Mutations in a nanobody designed against an ASCH domain-containing protein

The target is an ASCH domain-containing protein from Actinomycetota.

Target sequence: MENREPLAPLLLAFPGPVRDRLVAAVLEGRKVATTGLLAEYEAEREELPPVGERSALIDSAGREVAVVELTGVRVLPLGAADLQLALDEGEGHTSVAQWRADHERFWHGEEMREALGDPEFTVHDGTLLVVERFRVVERL

Starting nanobody, numbered sequentially along the chain: QVQLVESGGGLVQAGGSLRLSCAASGFKVSLIDMYWYRQAPGKEREWVAAIRKGGGRPEYADSVKGRFTISRDNAKNTVYLQMNSLKPEDTAVYYCYVEDKRLYWGQGTQVTVSA

Folding the sequences together gives this model.
């Protein structure tokens, strides 16, 4: 019998319609990747998560709804993001340009700039991303 | 140890105001996103308001926009929810909430709005 230990939460966006869409996409198998900035890990002085790490997907009501497992973690420059990554993010983007514009809007927002301590933070083709790939291993 | 303790709930007539407080310990409220949720009897818990770490722009559920204001006092390590123009539909237990390395909920404070 498996005993369930508390899992770190996997938090997609902020609670609300965007989180609801992303959580649904994960549960339906359409979202299998998520992308962040390496600078976020550096600002928090955190190590990248190891492949095989499990986490609990959190819905907009703060409930654990699935267990996911990391299947890949890669660091790559923003300019190397390709169509497959954009599709795997499960946000409905159909081009890299559309994916990039939406992510740049988020990364250039006040929240990210405050987190990084840089009020004029901007990304460019050399900016390093952390791409995490995962699969659902259990519905809760 | 992270703890969240809500206070300031009570009975108020429609059109009235209340200010809820969420006293936090175990972390600094300036360094983490903080949320208010509410749950009415027999209903699902719903998000009400958010204030982002570092002083980002607050966000609100449509049902409370223009009536509720979330704010933070870093010196008291406390987050507030100022609730104005209260309606009977606002009757609920109000919770503060943090999602970080773990999910943390306060014990809740009852708000009852009478007609």
């Amino acid at each position: 019998m498996e005993n369930r230990e508390p899992l770190a939460p996997l938090l997609l966006a902020f609670p609300g319609p965007v989180r609801d869409r992303l959580v649904a996409a994960v549960l339906e198998g359409r979202k299998v990747a998520t992308t962040g900035l390496l600078a976020e890990y550096e600002a928090e002085r955190e190590e990248l998560p190891p492949v095989g790490e499990r986490s609990a997907l959190i819905d907009s009501a703060g409930r654990e709804v699935a267990v996911v497992e990391l299947t890949g973690v890669r660091v790559l420059p923003l300019g190397a993001a390709d169509l497959q990554l954009a599709l795997d993010e499960g946000e409905g983007h159909t081009s890299v340009a559309q994916w990039r514009a939406d992510h740049e809007r988020f990364w250039h927002g006040e929240e990210m700039r405050e987190a990084l301590g840089d009020p004029e933070f901007t990304v460019h083709d050399g900016t390093l991303l952390v791409v995490e790939r995962f699969r659902v291993v259990e519905r809760l | 140890q992270v703890q969240l303790v809500e206070s300031g709930g009570g009975l108020v007539q429609a059109g009235g105001s209340l200010r809820l407080s969420c006293a936090a310990s175990g972390f600094k409220v300036s360094l983490i996103d903080m949320y208010w949720y509410r749950q009415a009897p027999g209903k699902e818990r719903e998000w009400v308001a958010a204030i982002r770490k570092g002083g980002g722009r607050p966000e609100y559920a449509d049902s409370v926009k223009g009536r509720f204001t979330i704010s933070r006092d870093n010196a008291k390590n406390t987050v507030y929810l100022q609730m104005n123009s209260l309606k009977p539909e606002d009757t609920a237990v109000y919770y503060c909430y943090v999602e970080d390395k773990r999910l943390y909920w306060g014990q809740g404070t009852q708000v009852t709005v009478s007609a």

All structures and binding changes described here are computational predictions, and none was confirmed by measurement.

R52Y, in CDR2, is predicted to be neutral. The arginine lies against target F14 and E111 and forms a salt bridge with the latter. Tyrosine keeps the packing without the charge pair, which suggests that this salt bridge is dispensable. The starting sequence remains the working design.

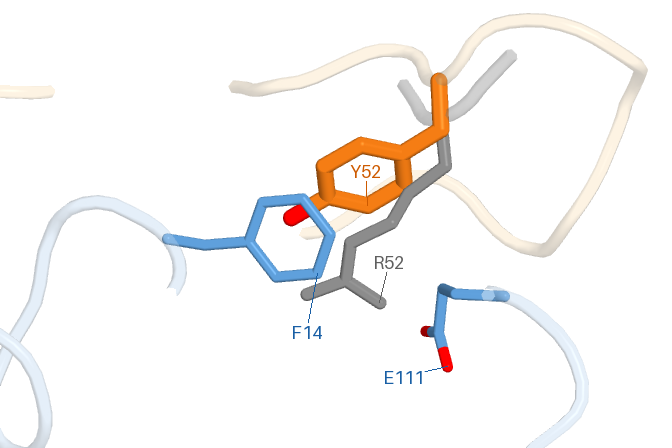
R52Y beside target F14 and E111, with the old side chain in gray, the new one in orange and target residues in blue. Throughout, dashed lines are the polar contacts of just the one model drawn; the text goes by what most predictions agree on, which may be fewer bonds.

Y97S, at the base of CDR3, is expected to hurt badly, and the mutant cannot be placed on the target with confidence. Y97 only grazes target I58 and G62, so its contacts do not explain the loss. The ring may instead support the neighboring binding residues.

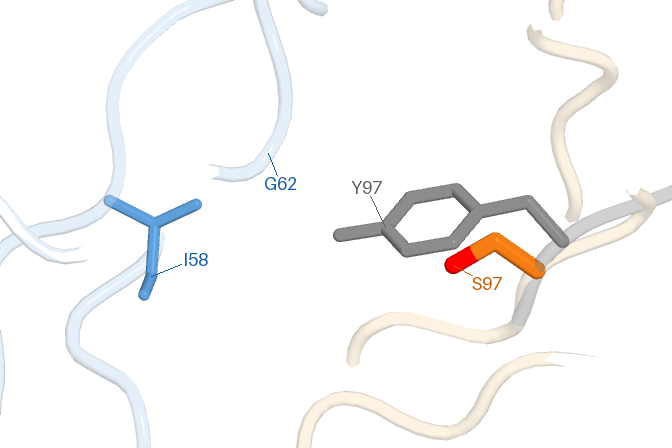
Y97S, shown with target I58 and G62.

The predicted effect of D33S/G54D/L103S is strongly negative, with no reliable binding pose. D33 in CDR1 and G54 in CDR2 make only marginal contact with target F14 and E114, respectively, whereas L103 in CDR3 rests on target P9 and I58. Serine would leave that hydrophobic patch uncovered, and D54 would bring negative charge toward a glutamate. Either could contribute, but the mutations are not separated.

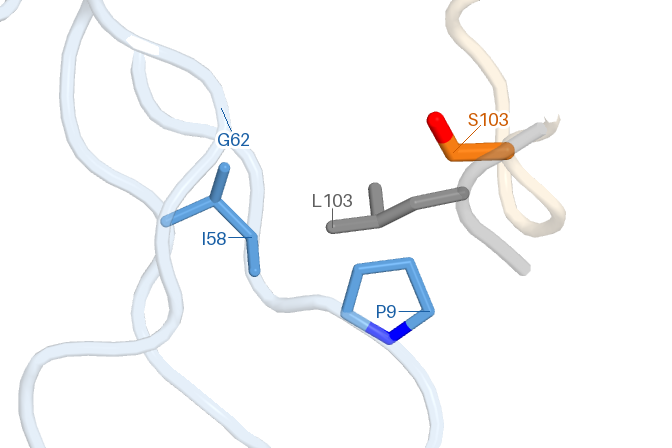
L103S near target P9, I58 and G62, with the mutant superposed on the earlier pose.

With G54V, the modelled interface improves. Where glycine scarcely reaches target E114, valine packs against E110, E111 and E114 on a target helix, and nanobody R57 gains a salt bridge to E111. A compact nonpolar side chain probably suits the aliphatic stems of these glutamates while leaving their charged ends free. This mutant becomes the working design.

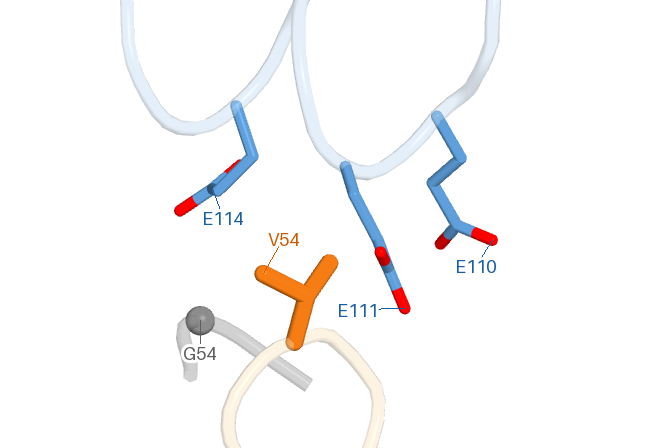
G54V alongside target E110, E111 and E114.

L31K/K53R/D100S is expected to be a stronger binder and becomes the new working design. K53 in CDR2 has no persistent target contact, but R53 hydrogen-bonds to the backbone of target E111 and forms a salt bridge with E114, as its long reach and multiple donors allow. Position 31 in CDR1 remains without a steady partner, and position 100 in CDR3 still just brushes target P9 and L11. Elsewhere, nanobody K101 gains a salt bridge to target E46, while nanobody R57 loses its bridge to E111 and nanobody Y37 stops packing on target S60. R53 is a plausible source of the gain, although it is not tested alone.

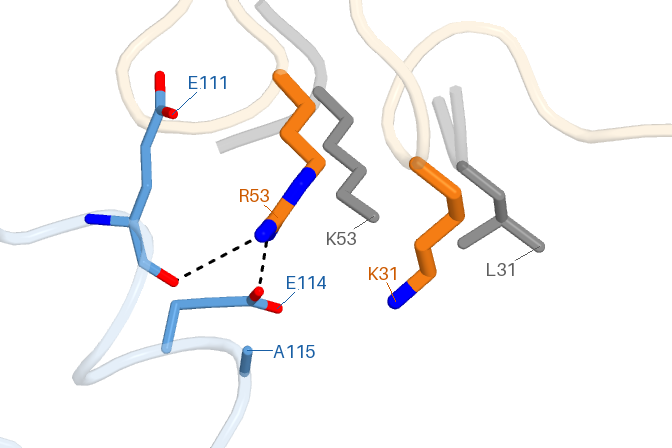
K53R and L31K, with target E111, E114 and A115.

R57Y/S100T/R102S is predicted to be strongly deleterious and is not retained. Position 57 in CDR2 has no lasting contact before or after. In CDR3, position 100 keeps its faint contact with target P9 and L11, as does position 102 with P9. Nanobody R53, however, loses its hydrogen bond to the target E111 backbone. The damage may be indirect, and it cannot be assigned to one mutation.

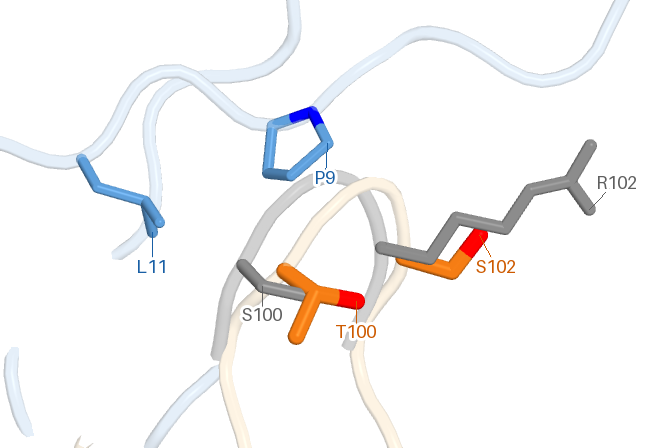
S100T and R102S near target P9 and L11.

For V54R, the modelled interface deteriorates sharply. A positive charge might seem suited to target E110, E111 and E114, yet the arginine gives up valine's packing on them and hardly reaches E114. Nanobody R53 also loses both its backbone hydrogen bond and its salt bridge. New packing of nanobody K101 on target E46 apparently does not compensate.

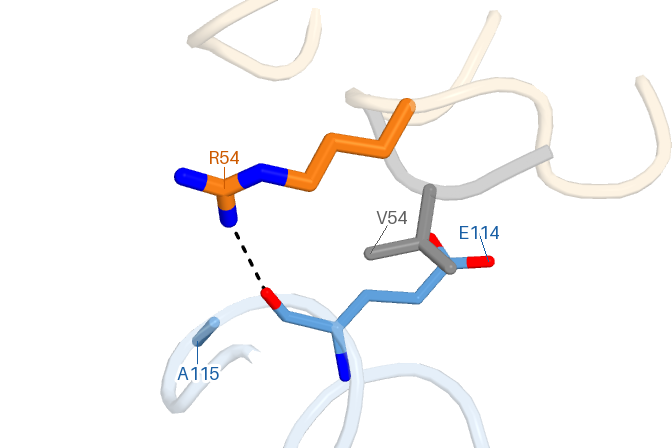
V54R with target E114 and A115, the earlier nanobody superposed on the new pose.

V54H is expected to be a much weaker binder. Histidine keeps the packing on target E110, E111 and E114 and even adds hydrogen bonds to the E111 backbone and to E114, but nanobody R53 loses its salt bridge to E114. Together with V54R, this suggests that a larger polar residue at 54 interferes with its neighbor. Valine stays.

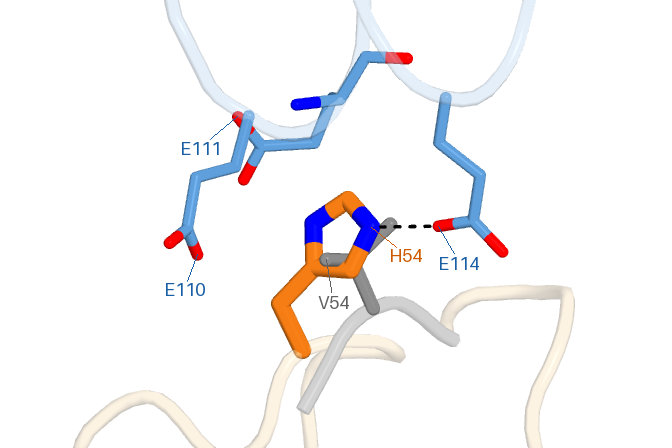
V54H against target E110, E111 and E114.

R52E/E99D/S100P has a large negative predicted effect and yields no dependable pose. In the working design, R52 packs on target F14, while E99 in CDR3 lies against target L11 and P15 and forms a salt bridge with R19. The shorter aspartate may fail to reach R19, and E52 adds negative charge near the acidic helix. Proline could also distort CDR3 at position 100, which only skims target P9 and L11. Their separate effects are unknown.

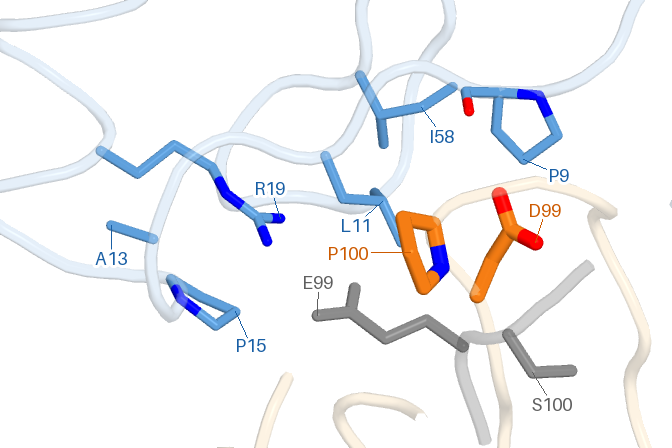
E99D and S100P among target P9, L11, A13, P15, R19 and I58.

Y35G, in CDR1, is expected to hurt severely, leaving the binding pose uncertain. The tyrosine packs on target P15, a favorable pairing of an aromatic face with a proline ring. Glycine removes that surface and may also loosen the nanobody's strand. As a single mutation, it points to Y35 as an important residue.

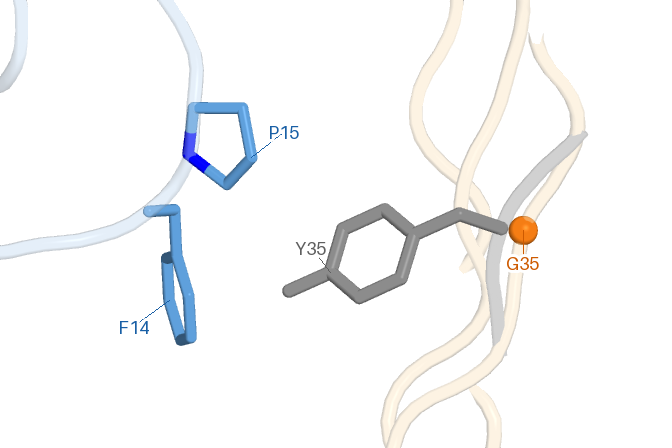
Y35G near target F14 and P15, with the mutant overlaid on the earlier pose.

R52L/R53K/L103W is predicted to be highly deleterious, and no trustworthy complex emerges. It replaces the arginine on target F14, the arginine that engages target E111 and E114, and the leucine on target P9 and I58. Lysine at 53 made no steady contact earlier, and tryptophan may be too bulky for the leucine's site, but neither is isolated here.

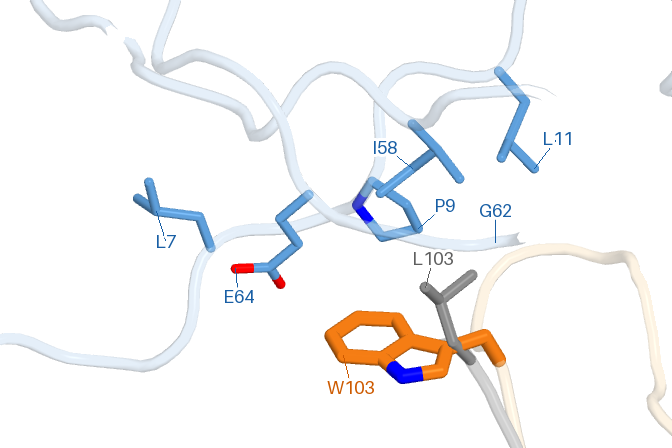
L103W among target L7, P9, L11, I58, G62 and E64, with the mutant placed on the earlier pose.

S100I is expected to be a far weaker binder, with no well-defined pose. Serine only touches target P9 and L11 lightly, so little direct contact is at stake. Although those neighbors are hydrophobic, a bulky, β-branched side chain may crowd the site or alter the shape of CDR3.

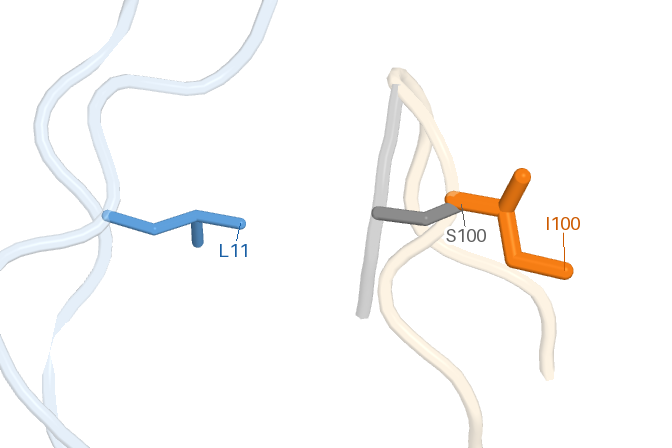
S100I next to target L11.

With R52Y/Y97D/R102G, the modelled interface deteriorates greatly and the nanobody adopts a different pose. Position 52 loses its packing on target F14, and the light contacts of position 97 with target I58 and G62 and of position 102 with target P9 disappear. R52Y alone was neutral in the starting design, so suspicion falls on the CDR3 mutations, particularly given the result for Y97S.

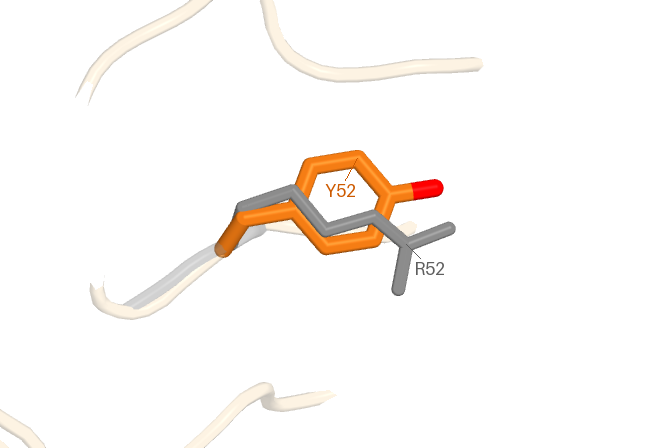
R52Y with the earlier nanobody superposed on the new pose, where no target residue is near enough to be drawn.

S100D, which restores the starting residue, is predicted to be neutral. Aspartate makes the same glancing contact with target P9 and L11 as serine. This suggests that D100S contributed little to the gain from L31K/K53R/D100S. The working design keeps serine.

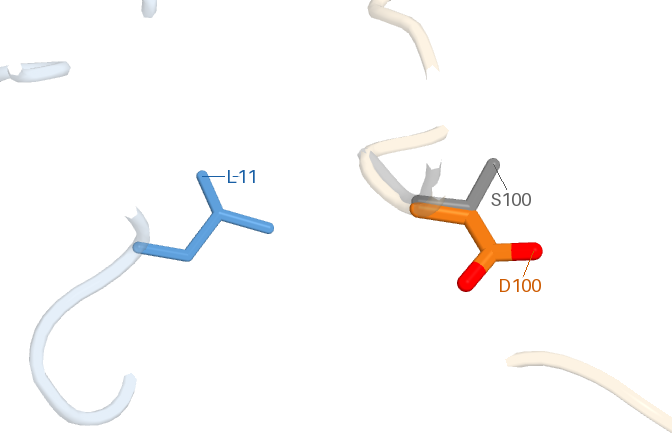
S100D next to target L11.

S100G leaves predicted binding essentially unchanged and is not adopted. The marginal contact with target P9 and L11 persists without a side chain, so the serine hydroxyl appears unnecessary. With aspartate and glycine tolerated and isoleucine not, position 100 seems more sensitive to bulk or branching than to charge.

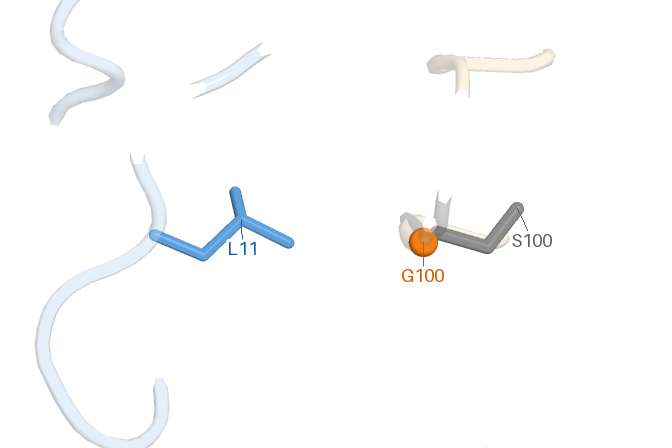
S100G next to target L11.

The predicted effect of R52I/Y97F/E99I is strongly negative, and the mutant has no confident placement. Isoleucine at 99 cannot form the salt bridge to target R19 and changes the shape presented to target L11 and P15. Isoleucine at 52 shortens the side chain that lay on target F14, while F97 removes only a hydroxyl from the ring near target I58 and G62. Loss of the salt bridge is a reasonable explanation, though not an isolated one.

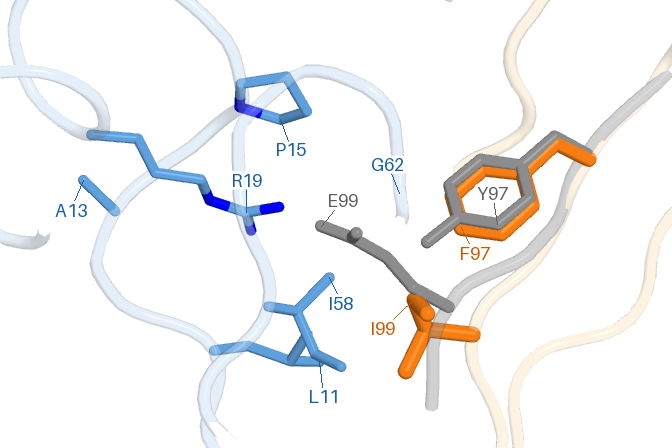
E99I and Y97F with target L11, A13, P15, R19, I58 and G62, the mutant overlaid on the earlier pose.

The best design overall carries L31K/K53R/G54V/D100S. It is expected to be a much stronger binder than the starting nanobody, and its interface is modelled with moderate confidence.

Final sequence: QVQLVESGGGLVQAGGSLRLSCAASGFKVSKIDMYWYRQAPGKEREWVAAIRRVGGRPEYADSVKGRFTISRDNAKNTVYLQMNSLKPEDTAVYYCYVESKRLYWGQGTQVTVSA

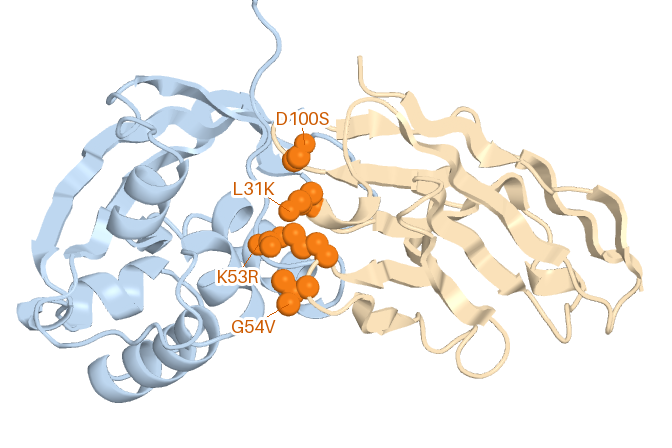
The whole final complex, with the target in pale blue, the nanobody in pale orange and side chains that differ from the start as orange spheres.

Against this target, the predictions favor nonpolar packing on exposed hydrophobic residues, flanked by well-placed charge pairs. Nanobody Y35 supplies an aromatic ring for target P15, L103 a medium-sized aliphatic chain for target P9 and I58, and position 52 a long or aromatic side chain for target F14. Nanobody E99 covers target L11 and P15 while pairing with R19, and K101 pairs with target E46. On the acidic target helix, the preferred combination is a compact valine at 54 with an arginine at 53 that reaches E114 and the E111 backbone.

Framework residues also take part in the model, although no mutant tests them. Nanobody Y37 and R45 hydrogen-bond to the backbones of target S60 and A61, respectively, E44 pairs with target R63, and W105 rests on target G62.

The predictions argue against stripping the rings from nanobody Y35 or Y97, placing arginine or histidine at 54, or introducing a bulky, branched residue at 100. Replacing E99 or L103 also looks unfavorable, but that evidence comes only from combined mutations.